A nanobody against a Planctomycetota nucleotidyltransferase domain protein

A protein surface that mixes exposed aromatic rings with charged side chains poses an awkward chemical problem. A binder gains by covering the rings, but any polar group buried along the way loses its water and needs a new partner. The site considered here is such a surface, made largely of helix with some neighboring strand and loop. It belongs to a nucleotidyltransferase domain-containing protein from Planctomycetota, of which the sequence shown may be a single domain. Nothing was tested at the bench, and all structures and effects on binding are computational predictions.

Target sequence: MDKNAVLEILSRFRKALESKDIRIAKMILFGSYATGTYKEGSDIDVVVISEDFSGKDYWERIDILSDAIYKVFEPIEAVAMTLEEWEKKESSVVDYVKDGEVIYG

Starting nanobody (VHH) sequence: QVQLVESGGGLVQPGRSLRLSCAASGYNIRLGAPAWYRQAPGKQRELVASIVSDGDTNYADSVKGRFTISRDNGKNTVYLQMNSLKPEDTAVYYCNVGGRVYWGQGTQVTVSS

Here is the predicted structure of the unmutated complex.
Amino acid sequence: MDKNAVLEILSRFRKALESKDIRIAKMILFGSYATGTYKEGSDIDVVVISEDFSGKDYWERIDILSDAIYKVFEPIEAVAMTLEEWEKKESSVVDYVKDGEVIYG
Amino acid sequence: QVQLVESGGGLVQPGRSLRLSCAASGYNIRLGAPAWYRQAPGKQRELVASIVSDGDTNYADSVKGRFTISRDNGKNTVYLQMNSLKPEDTAVYYCNVGGRVYWGQGTQVTVSS
Repeated sequence: MDKNAVLEILSRFRKALESKDIRIAKMILFGSYATGTYKEGSDIDVVVISEDFSGKDYWERIDILSDAIYKVFEPIEAVAMTLEEWEKKESSVVDYVKDGEVIYG
Repeated sequence: QVQLVESGGGLVQPGRSLRLSCAASGYNIRLGAPAWYRQAPGKQRELVASIVSDGDTNYADSVKGRFTISRDNGKNTVYLQMNSLKPEDTAVYYCNVGGRVYWGQGTQVTVSS
């Protein structure tokens, strides 16, 4: 799957999240598709940044993400963050995505 | 504690049907989107079917028209009706909820003459 196909998939993913009232501030592609090292079967790794995750715990965020992922039906691995969480850059996940590609926002 | 228990697998001849069940406990399947995966020997686990919160269903191209995912929220159970089975459907089938977080133990489906 080439990068243009990944960007189309992530556009559908964004729309699925928006239909669940998650307004997307930023989406960051990372991992093998961002570095060009992807292989057959590689996951699409993405960070989703939205203020609408504020006040939602880990499991609530997982339920929202999983519903959207399976709506799109593609091998997406997504991490949800608020703007505050992203701006603090205190998570080990943020270290992994520091060289990611902003694909929306 | 979340548990998923798959059942209904077995050995069947090509062209026959099986119905898989995944009973969930400790997790309300209405809140997440349940999915079925399968893994054939020597292959990576693949997504077969999903049913999302609004009732929309999705299928891998290899099973469209033959498999049907459904759920019974009152029984907290998700199903996979597999019709017109082919040898290529031979795999361990896994139930998933919570977006790849919760997995069952798997149930073997073998399609052979």

Residues are numbered sequentially along each chain, not by an antibody scheme. In the starting model, the binder's A33, A35, Y37, L47, S50 and V52 surrounded the target's helical Y70, which accepted or donated hydrogen bonds with the binder's Y37, S50, N58 and N96. In CDR2, S53 hydrogen-bonded to the target's D67, while D54 and D56 paired with its K71. In CDR3, R100 formed salt bridges with the target's D43 and E77, and Y102 rested on its W59. Every edit below is to the binder, and each mutant was built from, and compared with, the best design so far.

The first mutant was D54W/G98T. D54 in CDR2 had formed a salt bridge with the target's K71, and G98 in CDR3 had only grazed its I62 and S66. The pair came out far behind in the prediction, with no reliable binding arrangement. Trading a carboxylate for a bulky indole removes a partner for the lysine, which may have been costly, but the threonine could also have been responsible.

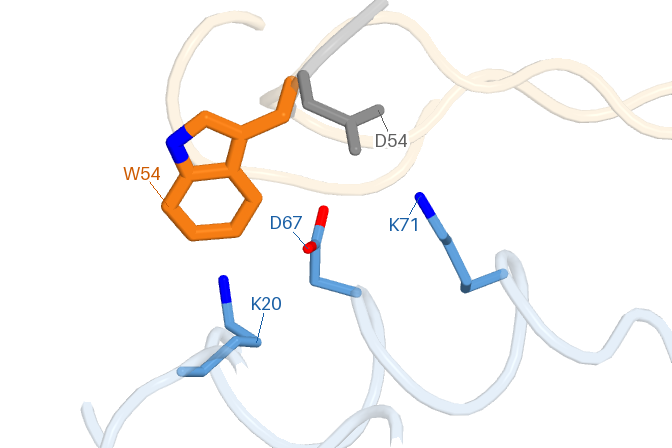
D54W is laid onto the earlier design's pose near the target's K20, D67 and K71, with the old side chain gray, the new one orange and target residues blue. Dashes in these pictures mark polar contacts in a single prediction; the text counts only contacts that most of the models share.

S50N/G98P changed the same glycine along with S50, a CDR2 residue that lay against the target's Y70 and F73 and hydrogen-bonded to the Y70 backbone. These edits were predicted to impair binding severely, and the model could not place the nanobody with confidence. Asparagine may be too large for the serine's niche, or proline may have bent CDR3 unfavorably. The two effects could not be separated.

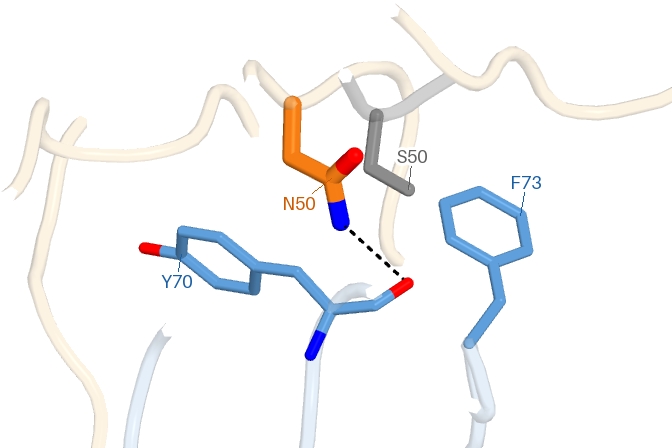
S50N is shown with the target's Y70 and F73.

N96F/Y102I altered both ends of CDR3, where N96 had hydrogen-bonded to the target's Y70 and Y102 had leaned on its W59. This mutant underperformed in silico. F96 hardly reached Y70 and I102 had no lasting contact. The binder's A35, Y37 and S50 also lost interactions with Y70, although R100 found the target's W59 and D63. A plausible reading is that the hydrophobic replacements loosened the fit around Y70, with neither edit individually to blame.

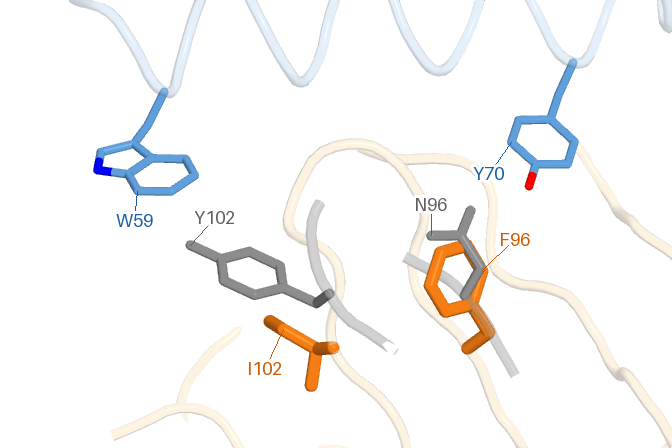
N96F and Y102I appear alongside the target's W59 and Y70.

Y59R replaced a binder CDR2 tyrosine that just brushed the target's F73. The edit was predicted to be harmless but brought no clear benefit, so it was not kept. Arginine made equally little contact, as suits a position at the rim of the interface. The binder's V2 and Y27 settled onto the target's W59 without shifting the outcome.

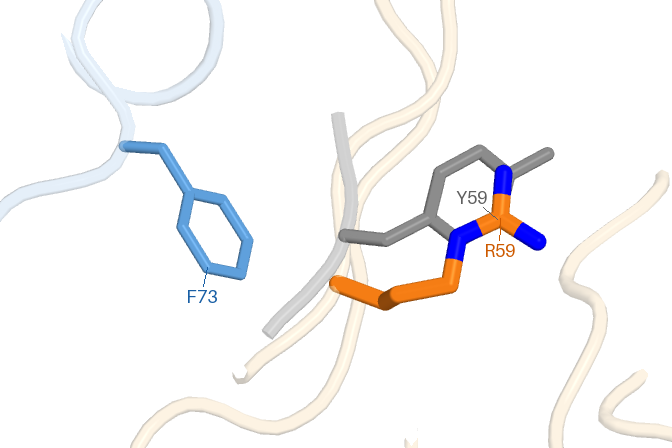
Y59R on the binder is shown beside the target's F73.

S50K changed on its own the serine that touched the target's Y70 and F73 and bonded to the Y70 backbone. It was expected to reduce affinity sharply, and no dependable pose emerged. Taken with the asparagine mutant, this suggests that position 50 has room for little more than a small hydroxyl side chain. Lysine would also bring a charge into a largely aromatic contact.

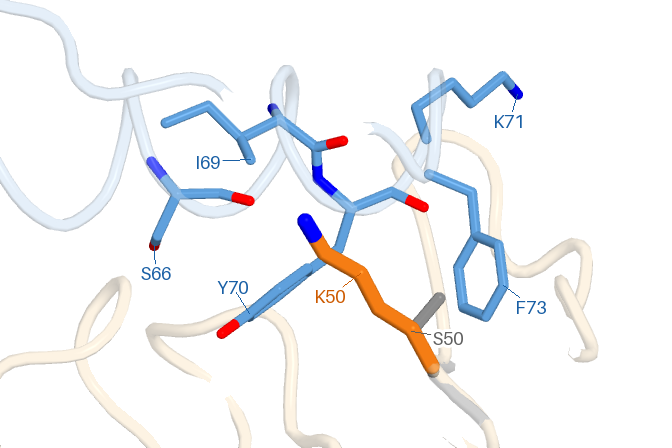
S50K is laid onto the earlier design's pose among the target's S66, I69, Y70, K71 and F73.

Next came S53L in CDR2, where the serine had hydrogen-bonded to the target's D67 through both its backbone and its hydroxyl. The mutant fell far behind in the prediction and lacked a trustworthy pose. Leucine cannot replace the hydroxyl as a donor, and it probably left the carboxylate crowded and short of a partner.

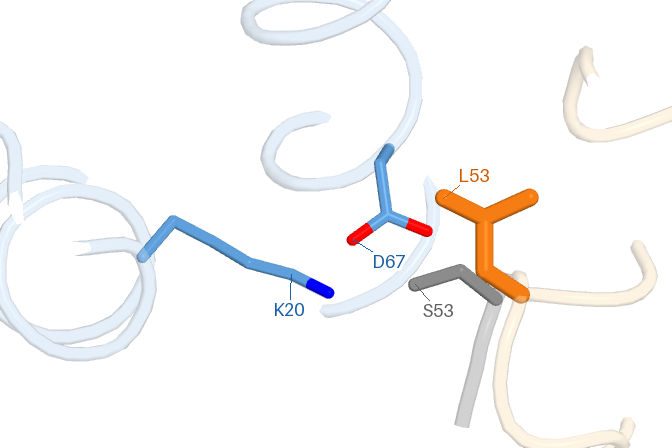
S53L is shown near the target's K20 and D67.

A33L enlarged a CDR1 alanine that sat against the target's Y70. This edit was predicted to be very harmful, and the complex could no longer be modelled with confidence. More hydrophobic surface helps only where there is space for it, and the methyl group apparently left little to spare against the target's helix.

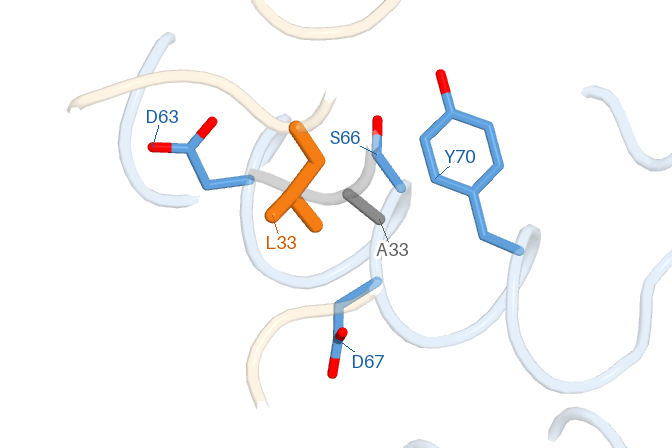
A33L is shown with the target's D63, S66, D67 and Y70.

In L31Q/G98Y, both original residues had made only glancing contacts, L31 in CDR1 with the target's D63 and G98 with its I62 and S66. The mutant came out ahead in the prediction and became the best design so far. Y98 lay against the target's W59, I62 and D63, while Q31 made no steady contact and the binder's A33 slipped off Y70. The tyrosine probably covered surface that glycine had left open, though a contribution from Q31 cannot be excluded. Evidently position 98 could take a large side chain, so bulk alone would not explain the earlier mutants containing threonine or proline there.

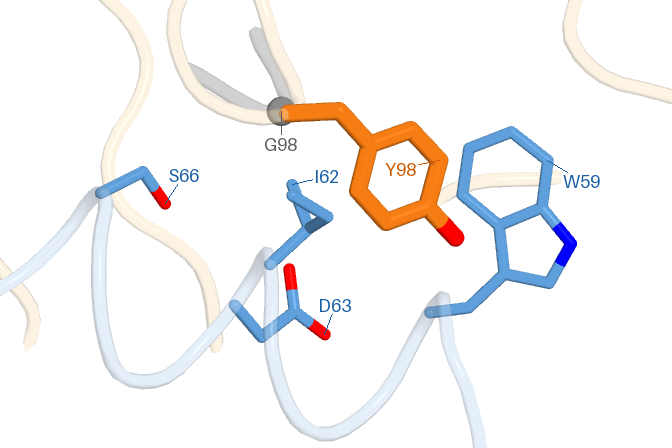
G98Y is shown with the target's W59, I62, D63 and S66.

G32N/G99P replaced two more glycines. G32 in CDR1 had no regular target contact, and G99 in CDR3 lightly touched the target's I62, S66 and Y70. Together the edits were predicted to improve binding, and both were carried forward. The pose shifted, bringing N32 against the target's D63 and P99 against its I69, Y70 and E77. The binder's V2 and Y27 now met W59, and its Q44 reached G41. In exchange, Y98 left W59 and D63, and R100 lost its salt bridge to D43. Proline may have stiffened the loop while supplying a nonpolar surface, but the gain belongs to the pair.

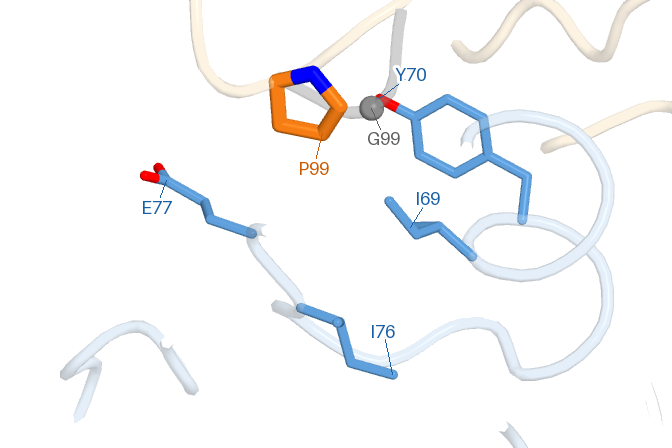
G99P is shown with the old binder laid onto the new pose, near the target's I69, Y70, I76 and E77.

N32H then changed the newly placed asparagine, which rested on the target's D63. Predicted binding stayed about level, and N32 was retained. Histidine kept that contact, added a hydrogen bond to D63 and reached the target's W59. The added interactions may simply have repaid the cost of taking polar groups out of water, a reminder that a richer set of contacts need not mean a better design.

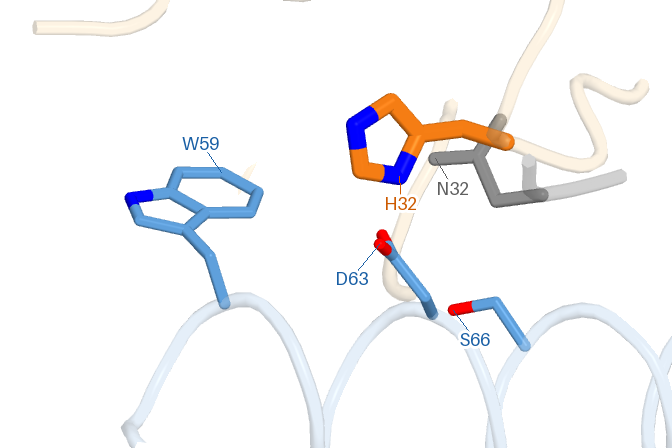
N32H is shown near the target's W59, D63 and S66.

P34M replaced a CDR1 proline that had only slight contact with the target's Y70. It outperformed the best design so far in silico and took its place. Methionine touched Y70 just as lightly, so the contacts do not explain the result. An effect on the nanobody's own packing or backbone is one possibility.

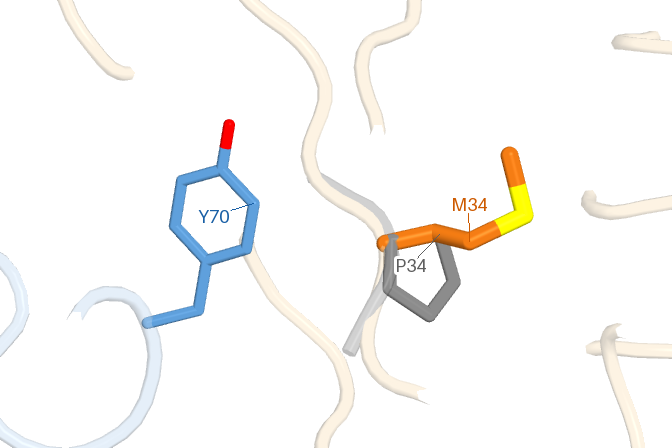
P34M is shown with the target's Y70.

N96T/Y102H returned to the ends of CDR3. N96 still hydrogen-bonded to the target's Y70, and Y102 now bonded to its Y58 as well as lying on W59. The combination was expected to reduce affinity. T96 scarcely contacted Y70, and H102 kept W59 but not the bond to Y58. The binder's Y37 also lost its bond to Y70. New contacts from Y98 to the target's S66 and I69 apparently could not offset these losses, which may reflect the shorter reach of both replacements.

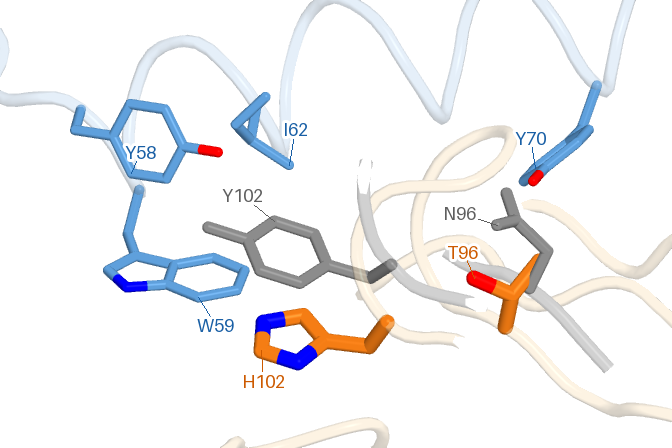
Y102H and N96T are shown with the target's Y58, W59, I62 and Y70.

N96Q/R100W lengthened the amide that bonded to the target's Y70 and replaced an arginine lying on its E77 and V79. This mutant came out behind in the prediction. Q96 made only marginal contact with Y70, while W100 lay on the target's I69 and E77. The binder's V97 lost a backbone hydrogen bond to S66, and P99 left E77. Phenylalanine, threonine and glutamine had all failed to reproduce the N96 bond, suggesting a need for asparagine's exact geometry, although each had come with a second edit.

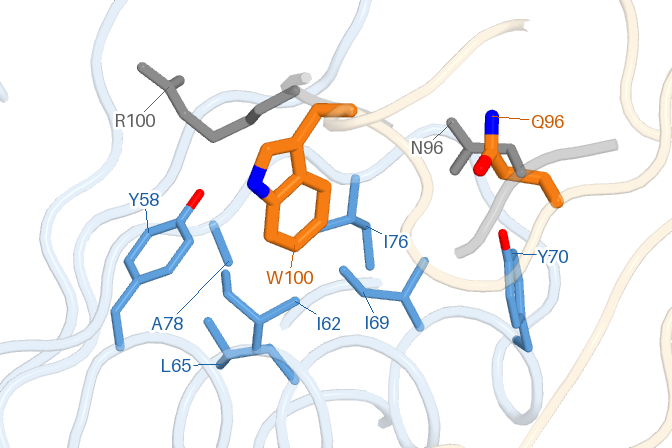
R100W and N96Q are shown among the target's Y58, I62, L65, I69, Y70, I76 and A78.

Y27D exchanged a CDR1 ring that rested on the target's W59 for a short acidic side chain. The edit was predicted to be harmful. D27 found no stable partner, the binder's V2 also left W59, and the bonds from N96 to Y70 and V97 to S66 disappeared. The binder's R30 moved onto W59 and paired with D63, but this did not compensate. The tyrosine seems to have helped seat this side of the nanobody.

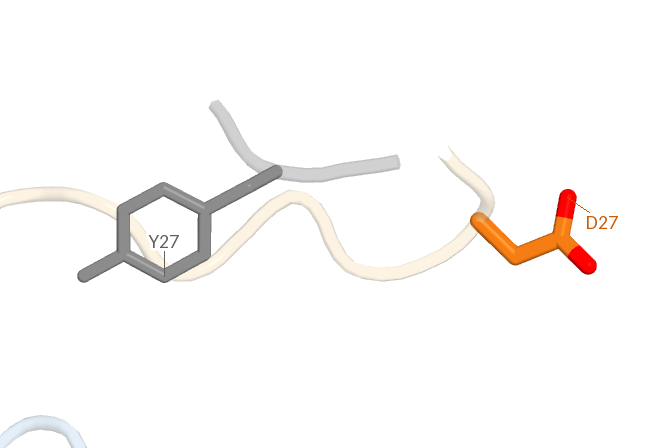
Y27D is shown with the old binder laid onto the new pose, with no target residue close enough to be drawn.

S53D put a carboxylate in place of the hydroxyl that bonded to the target's D67. It was predicted to impair binding. D53 kept the backbone bond and gained a salt bridge with the target's K20, but it also pressed a negative charge close to D67. The binder's D56 lost K71, and N96 lost its bond to Y70. Repulsion probably outweighed the new ion pair. Like leucine, aspartate offers D67 no side-chain donor.

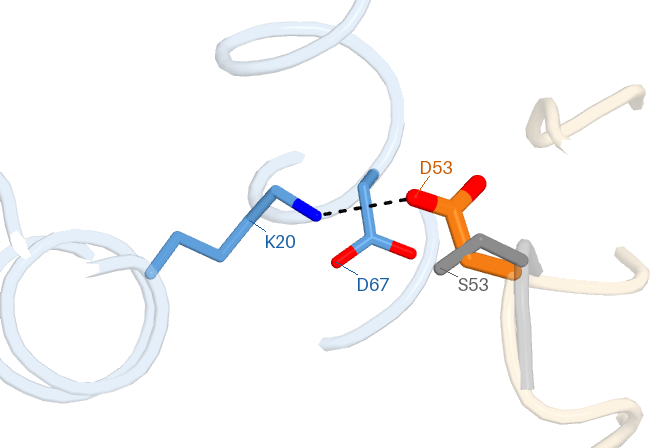
S53D is shown between the target's K20 and D67.

Y27R/A33N changed two CDR1 residues, the tyrosine on the target's W59 and the alanine that now touched both D67 and Y70. The mutant underperformed in silico. R27 had no persistent contact. N33 hydrogen-bonded to the target's D63 and S66 but gave up Y70, while the side-chain bonds from N96 to Y70 and Y102 to Y58 were lost. Either edit could account for this, since both positions had already fared poorly when changed alone.

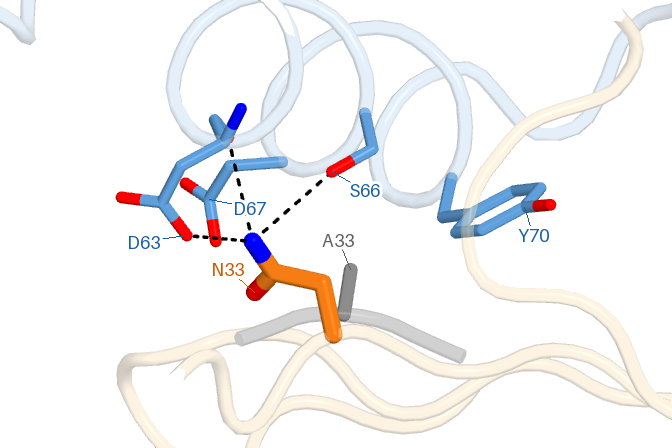
A33N is shown with the target's D63, S66, D67 and Y70.

The best design overall was L31Q/G32N/P34M/G98Y/G99P, which came out far ahead of the start in the prediction and had a confidently modelled interface.

Final sequence: QVQLVESGGGLVQPGRSLRLSCAASGYNIRQNAMAWYRQAPGKQRELVASIVSDGDTNYADSVKGRFTISRDNGKNTVYLQMNSLKPEDTAVYYCNVYPRVYWGQGTQVTVSS

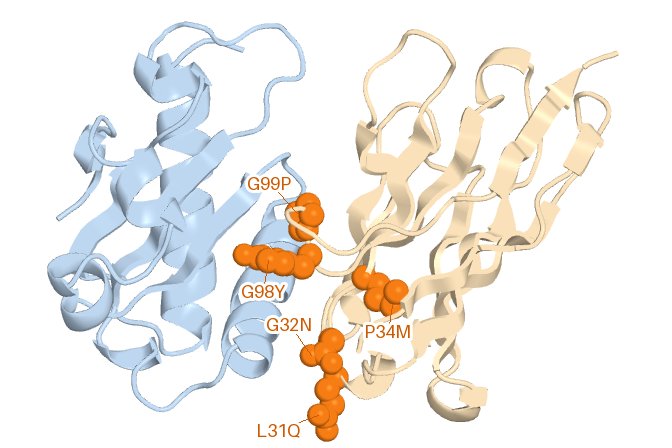
The whole final complex has the target in pale blue, the binder in pale orange and the side chains that differ from the start as orange spheres.

For this target, the predictions favor a close fit around Y70 and F73. That means small side chains at binder positions 33 and 50, asparagine at 96 for its bond to Y70, and the surrounding A35, Y37, L47, V52 and N58, which were never varied. The target's D67 appears to want serine at 53, and its K71 is met by aspartates at 54 and 56. On the W59 side, the predictions favor keeping tyrosines at 27 and 102.

The predicted gains came at positions that initially had little contact. Tyrosine at 98 ended up against the target's I62 and bonded to its A78 backbone, and proline at 99 covered I69 and E77 beside the binder's R100. These arrived with Q31 and N32, while methionine at 34 helped for unclear reasons. The predictions argue against added bulk at 33 or 50, a hydrophobic or acidic residue facing D67 from 53, a charged replacement for Y27, and new contacts that come at the expense of the hydrogen bonds to Y70.